Redesigning a small helical binder against a LysR-type DNA-binding domain

The target is an HTH lysR-type domain-containing protein from Actinomycetes, a member of a family of bacterial transcription regulators that grip DNA through a helix-turn-helix. Every structure and every outcome described here is computed, not measured. Whether any of these designs binds in reality is unknown.

Target sequence: MTLNFAQLRAFLAVVDEGGFGAAADALGITQSAVSHAVASLERSLGHAVLSRRGRSTPTSFGQELLVHARAAVTASAAITDLAERRPRRAARSGSPRRPSARDCCRTC

The binder is a 71-residue helical miniprotein.

Starting design: PHLDLYGPSYEENFKNIKKNYPKLYKYVAKRYGIDKNLGEYESEEDITAMVMYRLAAMPPEEAKKIIKKYA

Predicted starting complex, target first:
């Protein structure tokens, strides 16, 4: 099974924006890329995520997936935010001591 | 070359499916109500995106049969 965040983002954007064109604009990618990502997502999961008569309406499975897809994309964004908030240190372990992994979980 | 829905030629096929496979394009559009009755497509590219999505998302054996018949 090949599942990735780009596929989940494409599905979310199609549902939230109401179409492939609007999703492509929101994501800053081509409509071809959105189309491919959502199709790949359906094939990977083995279930249709958008209703057959496409107005970007999720299926029953798609509605359940939305909960998990939003959580996954939110977590991915949080990881990116974490990386961007830390000053980049040029591959040298400097004076500041890194906290342990357990200290990291205060607001996860 | 044949229509490859799952590989690196997806973008090329997206650009050319209406031009090179007009019967297939129309069939998929009609089958999934993308034609006259959906009403919310802003552009030809929006219609093409849905056609490609439906073809690529259906079971591969079904897609092969439809491509063979209409392409």
């Amino acid at each position: 099974m090949t599942l990735n965040f780009a596929q989940l983002r494409a599905f979310l954007a199609v549902v939230d924006e109401g179409g492939f064109g609007a999703a492509a604009d929101a994501l800053g990618i081509t409509q071809s890329a959105v189309s491919h990502a959502v199709a790949s997502l359906e094939r990977s999961l083995g279930h249709a995520v958008l209703s057959r008569r496409g107005r970007s309406t999720p299926t029953s499975f798609g509605q359940e997936l939305l909960v998990h897809a939003r959580a996954a994309v939110t977590a991915s964004a949080a990881i990116t935010d974490l990386a961007e908030r830390r000053p980049r240190r040029a591959a040298r372990s400097g004076s500041p001591r890194r906290p342990s992994a357990r200290d990291c979980c205060r607001t996860c | 070359p044949h229509l490859d829905l799952y590989g690196p030629s997806y973008e090329e096929n997206f650009k050319n499916i209406k031009k090179n496979y007009p019967k297939l394009y129309k069939y998929v559009a009609k089958r999934y109500g993308i034609d006259k009755n959906l009403g919310e497509y802003e552009s030809e590219e929006d219609i093409t995106a849905m056609v490609m999505y439906r073809l690529a998302a259906m079971p591969p054996e079904e897609a092969k049969k439809i491509i063979k018949k209409y392409a």

The starting design lies across two kinds of surface. One is helical: the target's F20, V38 and A39 offer nonpolar contact, while Q31, S32, S35 and E42 offer hydrogen bonds. The other is a basic loop, where R52, R53 and R55 surround G54. Helix 1 of the binder brings Y10, E11 and F14 to the target's Q31, S32, S35 and H36. Helix 4 supplies A49, M50 and Y53 around F20, with Y53 also reaching V38, A39, L50 and E42. A57 packs on A39 and E42, and R54 hydrogen-bonds to the backbone of S51 and R52. Binder R31, on helix 2, sits near target R52, a pairing of like charges.

The first change is N20D, on helix 1 of the binder. N20 has no steady contact with the target. The design scores level with the starting design, which remains the running best. D20 touches nothing on the target either, so a new charge here has little to act on directly. A few contacts elsewhere drop out of the model, including the hydrogen bond from D46 to Q31.

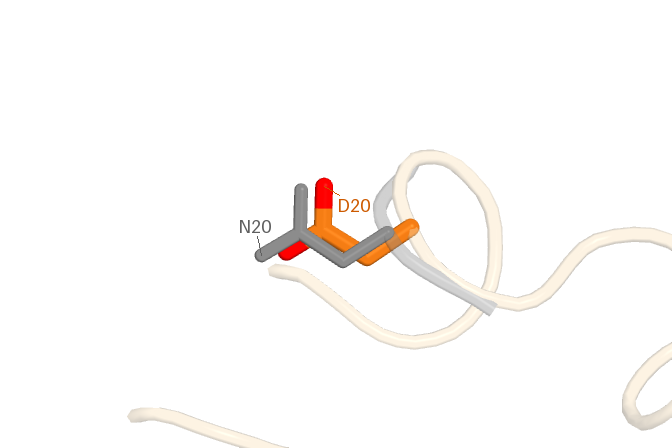
The change N20D, with the old side chain in gray and the new one in orange; no target residue is close enough to be drawn. Each close-up shows one of several predicted models, with close polar atoms joined by dashes; the discussion ignores those that don't recur across predictions.

Next comes I17L, also on helix 1. I17 makes no steady contact with the target, and the change swaps one nonpolar side chain for another of the same size. The design scores far below the starting design, which is kept. The model no longer settles on a reliable placement, and the contacts do not explain so large a drop.

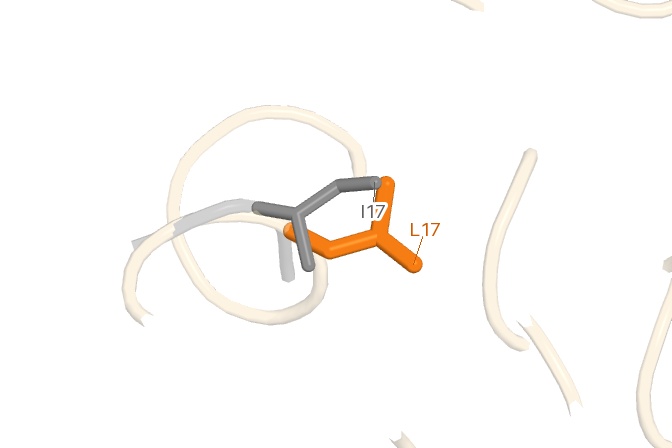
The change I17L on helix 1; no target residue is close enough to be drawn.

The change F14N replaces an aromatic ring that packs on the target's Q31 and S32. By the score it is neither superior nor inferior to the starting design, which stays the running best. N14 still packs on S32 but loses Q31, while A49 gains contact with Q31 and gives up its backbone hydrogen bond to S35. A polar side chain is probably tolerable beside these polar residues.

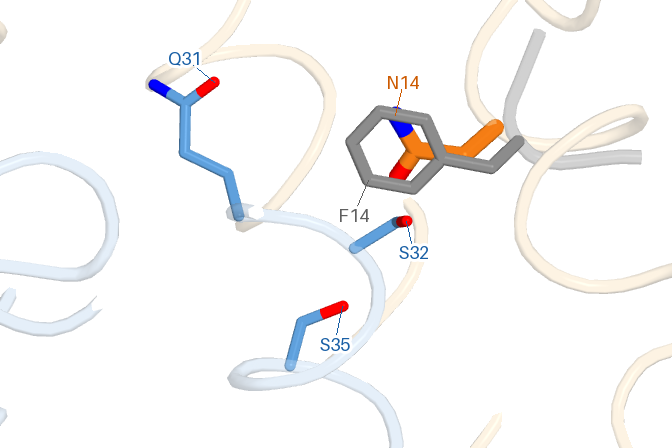
The change F14N, with the target's Q31, S32 and S35.

Two changes then arrive together, L38F on helix 3 and M52F on helix 4. L38 has no steady contact with the target, and M52 only grazes S35. The pair is computed to be strongly unfavorable, and the starting design is kept. No trustworthy pose emerges, so new contacts cannot be read. Two bulky rings may be hard to accommodate, but the result does not say which one matters.

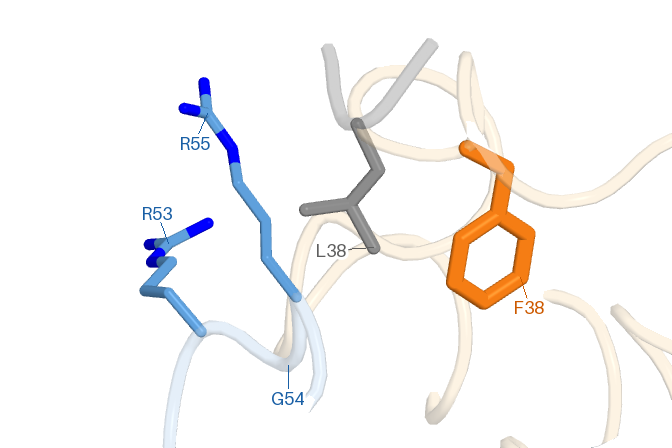
The change L38F, laid onto the earlier design's pose, with the target's R53, G54 and R55.

Another pair follows on helix 4: M50L, where the methionine packs on F20, and A57E, where the alanine packs on A39 and E42. The design comes out behind in the prediction, and the starting design remains the running best. Its pose is uncertain. A glutamate at 57 would bring negative charge towards the target's own E42, a likely source of repulsion, though M50L may share the cost.

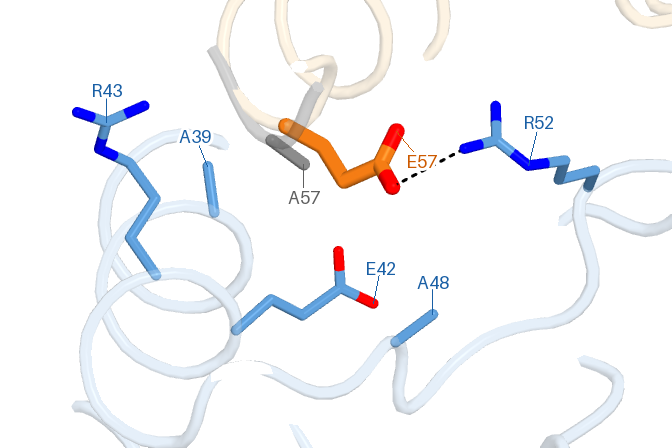
The change A57E, with the target's A39, E42, R43, A48 and R52.

The next pair is L38G and E45D. L38 lacks a steady target contact, while E45 packs on Q31. The design is expected neither to help nor to hurt, and the starting design is carried on. G38 touches nothing, and D45 hardly reaches Q31, as might be expected of a shorter acid. Contact between A57 and E42 is also lost, with no visible effect on the overall score.

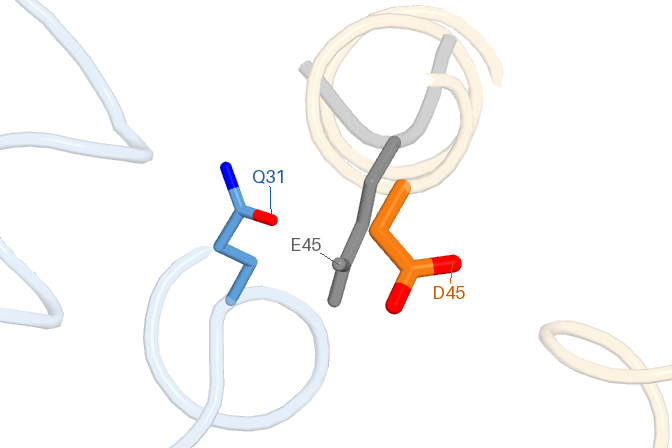
The change E45D, with the target's Q31.

At position 11 on helix 1, the change is E11F. The glutamate hydrogen-bonds to the target's S32. The design is inferior by a wide margin in the score, and the starting design is kept. The predicted complex loses its definition. Phenylalanine's side chain cannot hydrogen-bond to S32, which probably contributes.

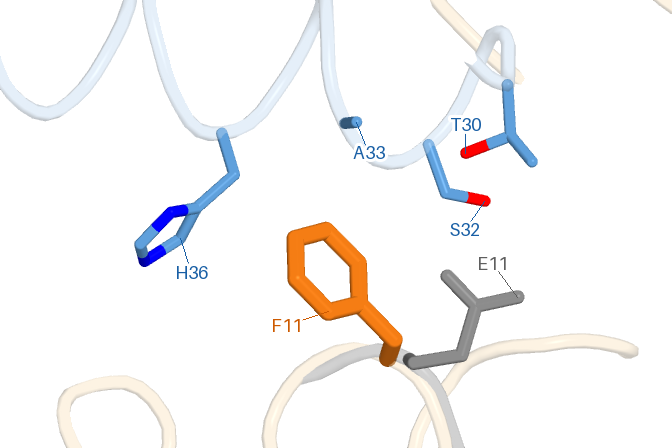
The change E11F, with the target's T30, S32, A33 and H36.

The same position is then changed by E11D, again replacing the glutamate that bonds to S32. This design comes out ahead in the prediction and becomes the running best. D11 keeps the hydrogen bond to S32 with a side chain one carbon shorter. The preserved bond fits a good result, but the listed contacts do not show why aspartate should surpass glutamate.

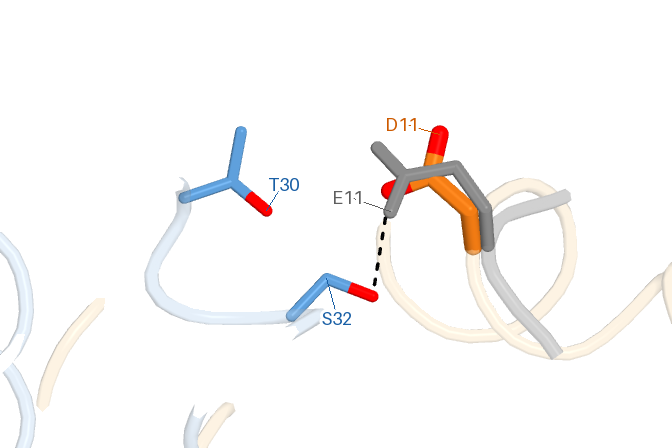
The change E11D, with the target's T30 and S32.

With D11 in place, F14D replaces the ring that packs on Q31 and S32. The change is expected to hurt badly, and the running best is unchanged. The pose becomes unreliable. Asparagine, of similar size, was tolerated here in the starting design, so the added negative charge is a plausible culprit, although the two were tried in different backgrounds.

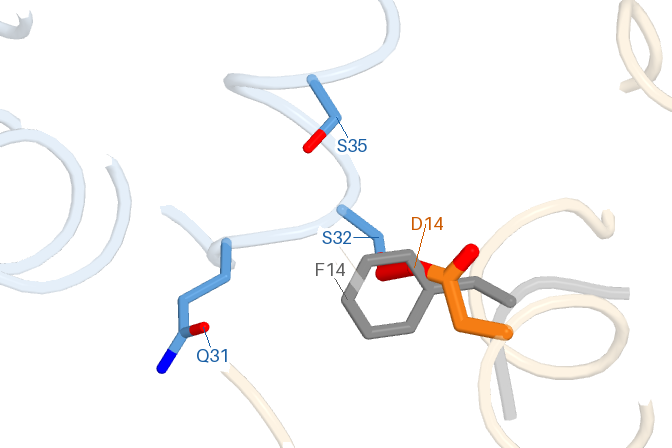
The change F14D, with the target's Q31, S32 and S35.

Two changes come next, N13S on helix 1 and R31E on helix 2. N13 has no steady contact with the target, while R31 places its positive charge near that of R52. The pair is computed to be favorable, and it becomes the running best. S13 still touches nothing, and E31 just reaches R52. Replacing like charges with opposite ones is the likelier source of the gain, but the two changes are not tested apart.

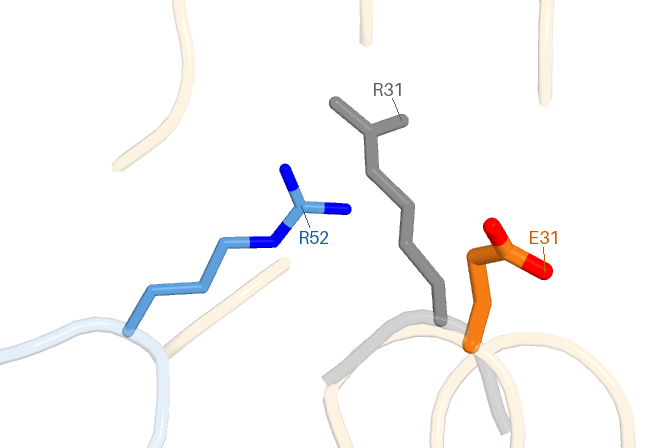
The change R31E, with the target's R52.

The change A57N enlarges a small residue that packs on A39 and E42 of the target. The design scores far below the running best, which is kept. N57 holds the packing and even adds a hydrogen bond to the target's E42. Elsewhere, Y53 loses its backbone hydrogen bond to S35, and the binder's own E42 comes close to the target's D25, a like charge. The larger side chain may disturb a close fit, so one extra bond does not guarantee a better interface.

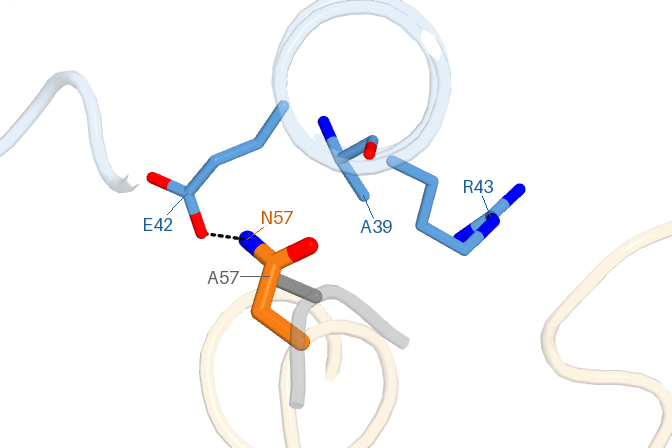
The change A57N, with the target's A39, E42 and R43.

One position earlier, A56M replaces an alanine whose backbone hydrogen-bonds to the target's R43. The design is inferior by the score, and the running best stands. M56 packs on H36 and A39, but the backbone bond to R43 is gone, and A57 no longer packs on A39. The bulk of methionine probably costs more here than its new contacts return.

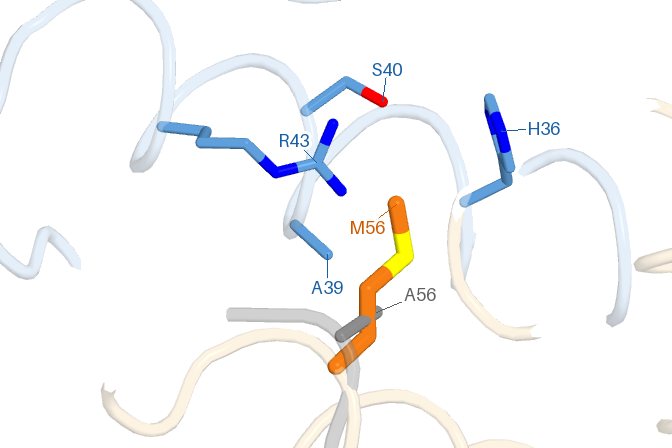
The change A56M, with the target's H36, A39, S40 and R43.

Back at 57, the change is A57S, again starting from the alanine on A39 and E42. The prediction places it level with the running best, which is not replaced. S57 keeps both packing contacts and hydrogen-bonds to E42. Serine is only slightly larger than alanine, which may be why it is tolerated, yet its added bond brings no clear gain.

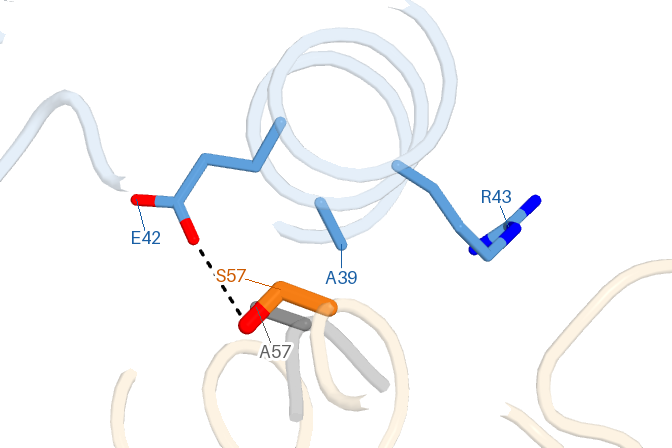
The change A57S, with the target's A39, E42 and R43.

The next pair is F14I and M50E. F14 packs on Q31 and S32, and M50 now packs on both F20 and R55. Together the changes are computed to be highly unfavorable, and the running best is retained. The model gives no dependable pose. A charged glutamate is a poor match for nonpolar F20, even with R55 nearby, but F14I could also be responsible.

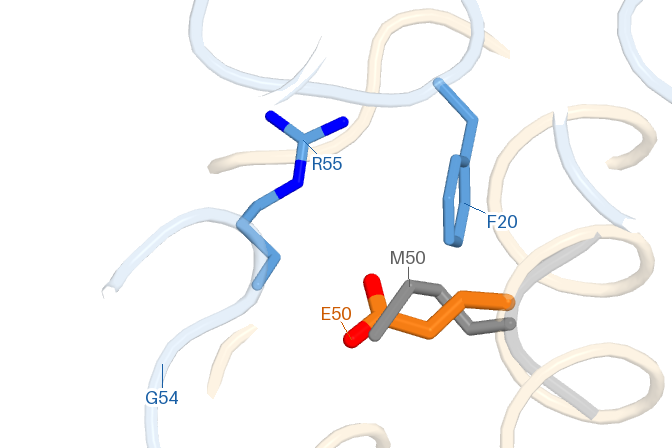
The change M50E, with the target's F20, G54 and R55.

Then Y6F and A49R are made together. Y6, in a loop, packs on R43; A49 packs on F20, and its backbone hydrogen-bonds to S35. The design falls far behind in the prediction, leaving the running best in place. The new contacts cannot be trusted. Arginine is much larger than alanine and carries a charge towards F20, a likely problem, though Y6F is not cleared of blame.

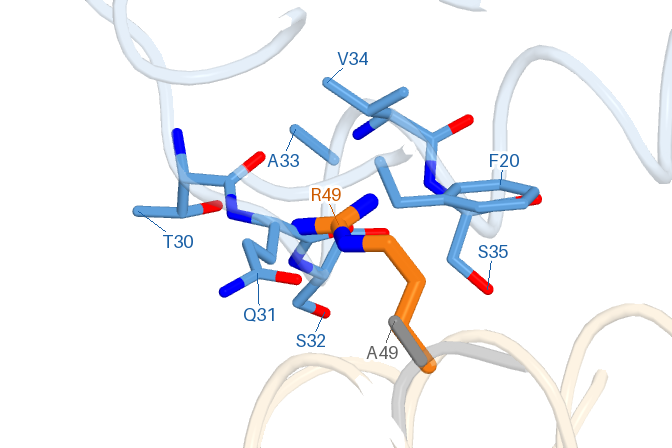
The change A49R, laid onto the earlier design's pose, with the target's F20, T30, Q31, S32, A33, V34 and S35.

M50L returns, this time with A57D. M50 packs on F20 and R55, and A57 on A39 and E42. The pair scores far below the running best, which is kept, and its pose is not reliable. An acid at 57 again faces the target's acidic E42, so repulsion is a reasonable suspicion, but M50L is present here as well.

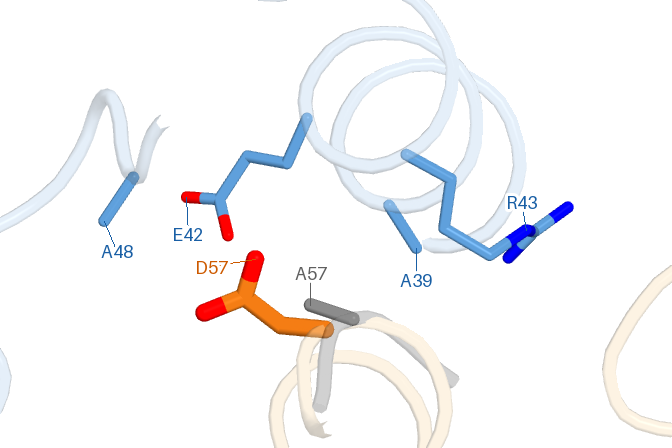
The change A57D, laid onto the earlier design's pose, with the target's A39, E42, R43 and A48.

Finally, I17L is made again, now in a binder that carries D11, S13 and E31. I17 still has no steady contact with the target. This time the design is superior by the score and becomes the running best. L17 touches nothing itself, but D11 now packs on S32, and the backbone of E31 hydrogen-bonds to R53. The same change hurt the starting design, so its effect seems to depend on the surrounding sequence; the contacts do not show how.

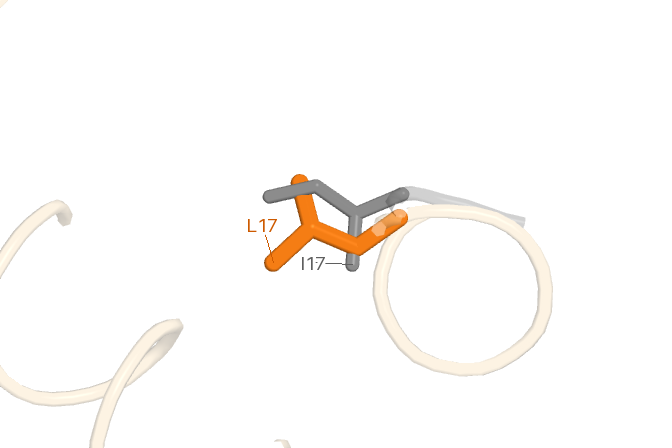
The change I17L in the later background; no target residue is close enough to be drawn.

The overall best is this last design, which carries E11D, N13S, R31E and I17L and is predicted to be far better than the starting design.

Final design: PHLDLYGPSYDESFKNLKKNYPKLYKYVAKEYGIDKNLGEYESEEDITAMVMYRLAAMPPEEAKKIIKKYA

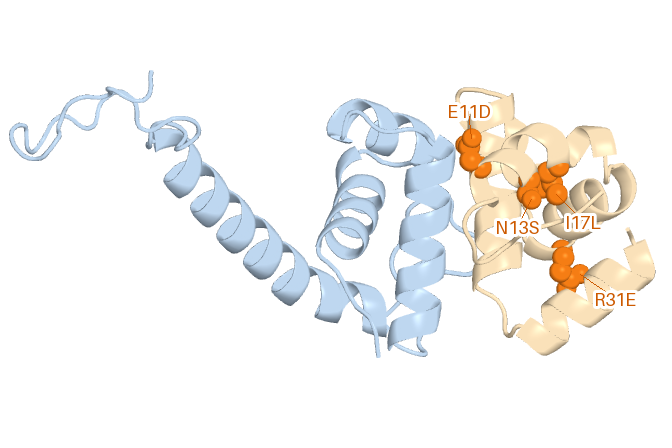
The whole final complex, with the target in pale blue, the binder in pale orange and the side chains that differ from the start as orange spheres.

In the final model, the predictions favor a binder that matches each part of this target in kind. Around F20, helix 4 presents A49, M50 and Y53: small, nonpolar and aromatic. Y53 also packs on V38, A39 and L50 and hydrogen-bonds to E42. No change at Y53 is tried, so its importance is inferred from its contacts alone. Position 57 favors something small, alanine or serine; asparagine is predicted to cost a great deal, and acids do poorly in company with M50L. Position 56 also favors alanine over methionine.

Along Q31, S32 and S35, the predictions favor a short acid at 11, bonded to S32, and Y10 bonded to S35. Position 14 accepts phenylalanine or asparagine but not aspartate. At the basic loop, an acid at 31 suits R52, where the final model shows a salt bridge, while R54 holds the backbone of S51, R52 and G54. The advantage of E31 remains tied to N13S. What to avoid is bulk at 56 and 57, a nonpolar ring in place of the acid at 11, and positive charge facing R52. Residues away from the interface deserve care too, since I17L is predicted to hurt in one background and help in another.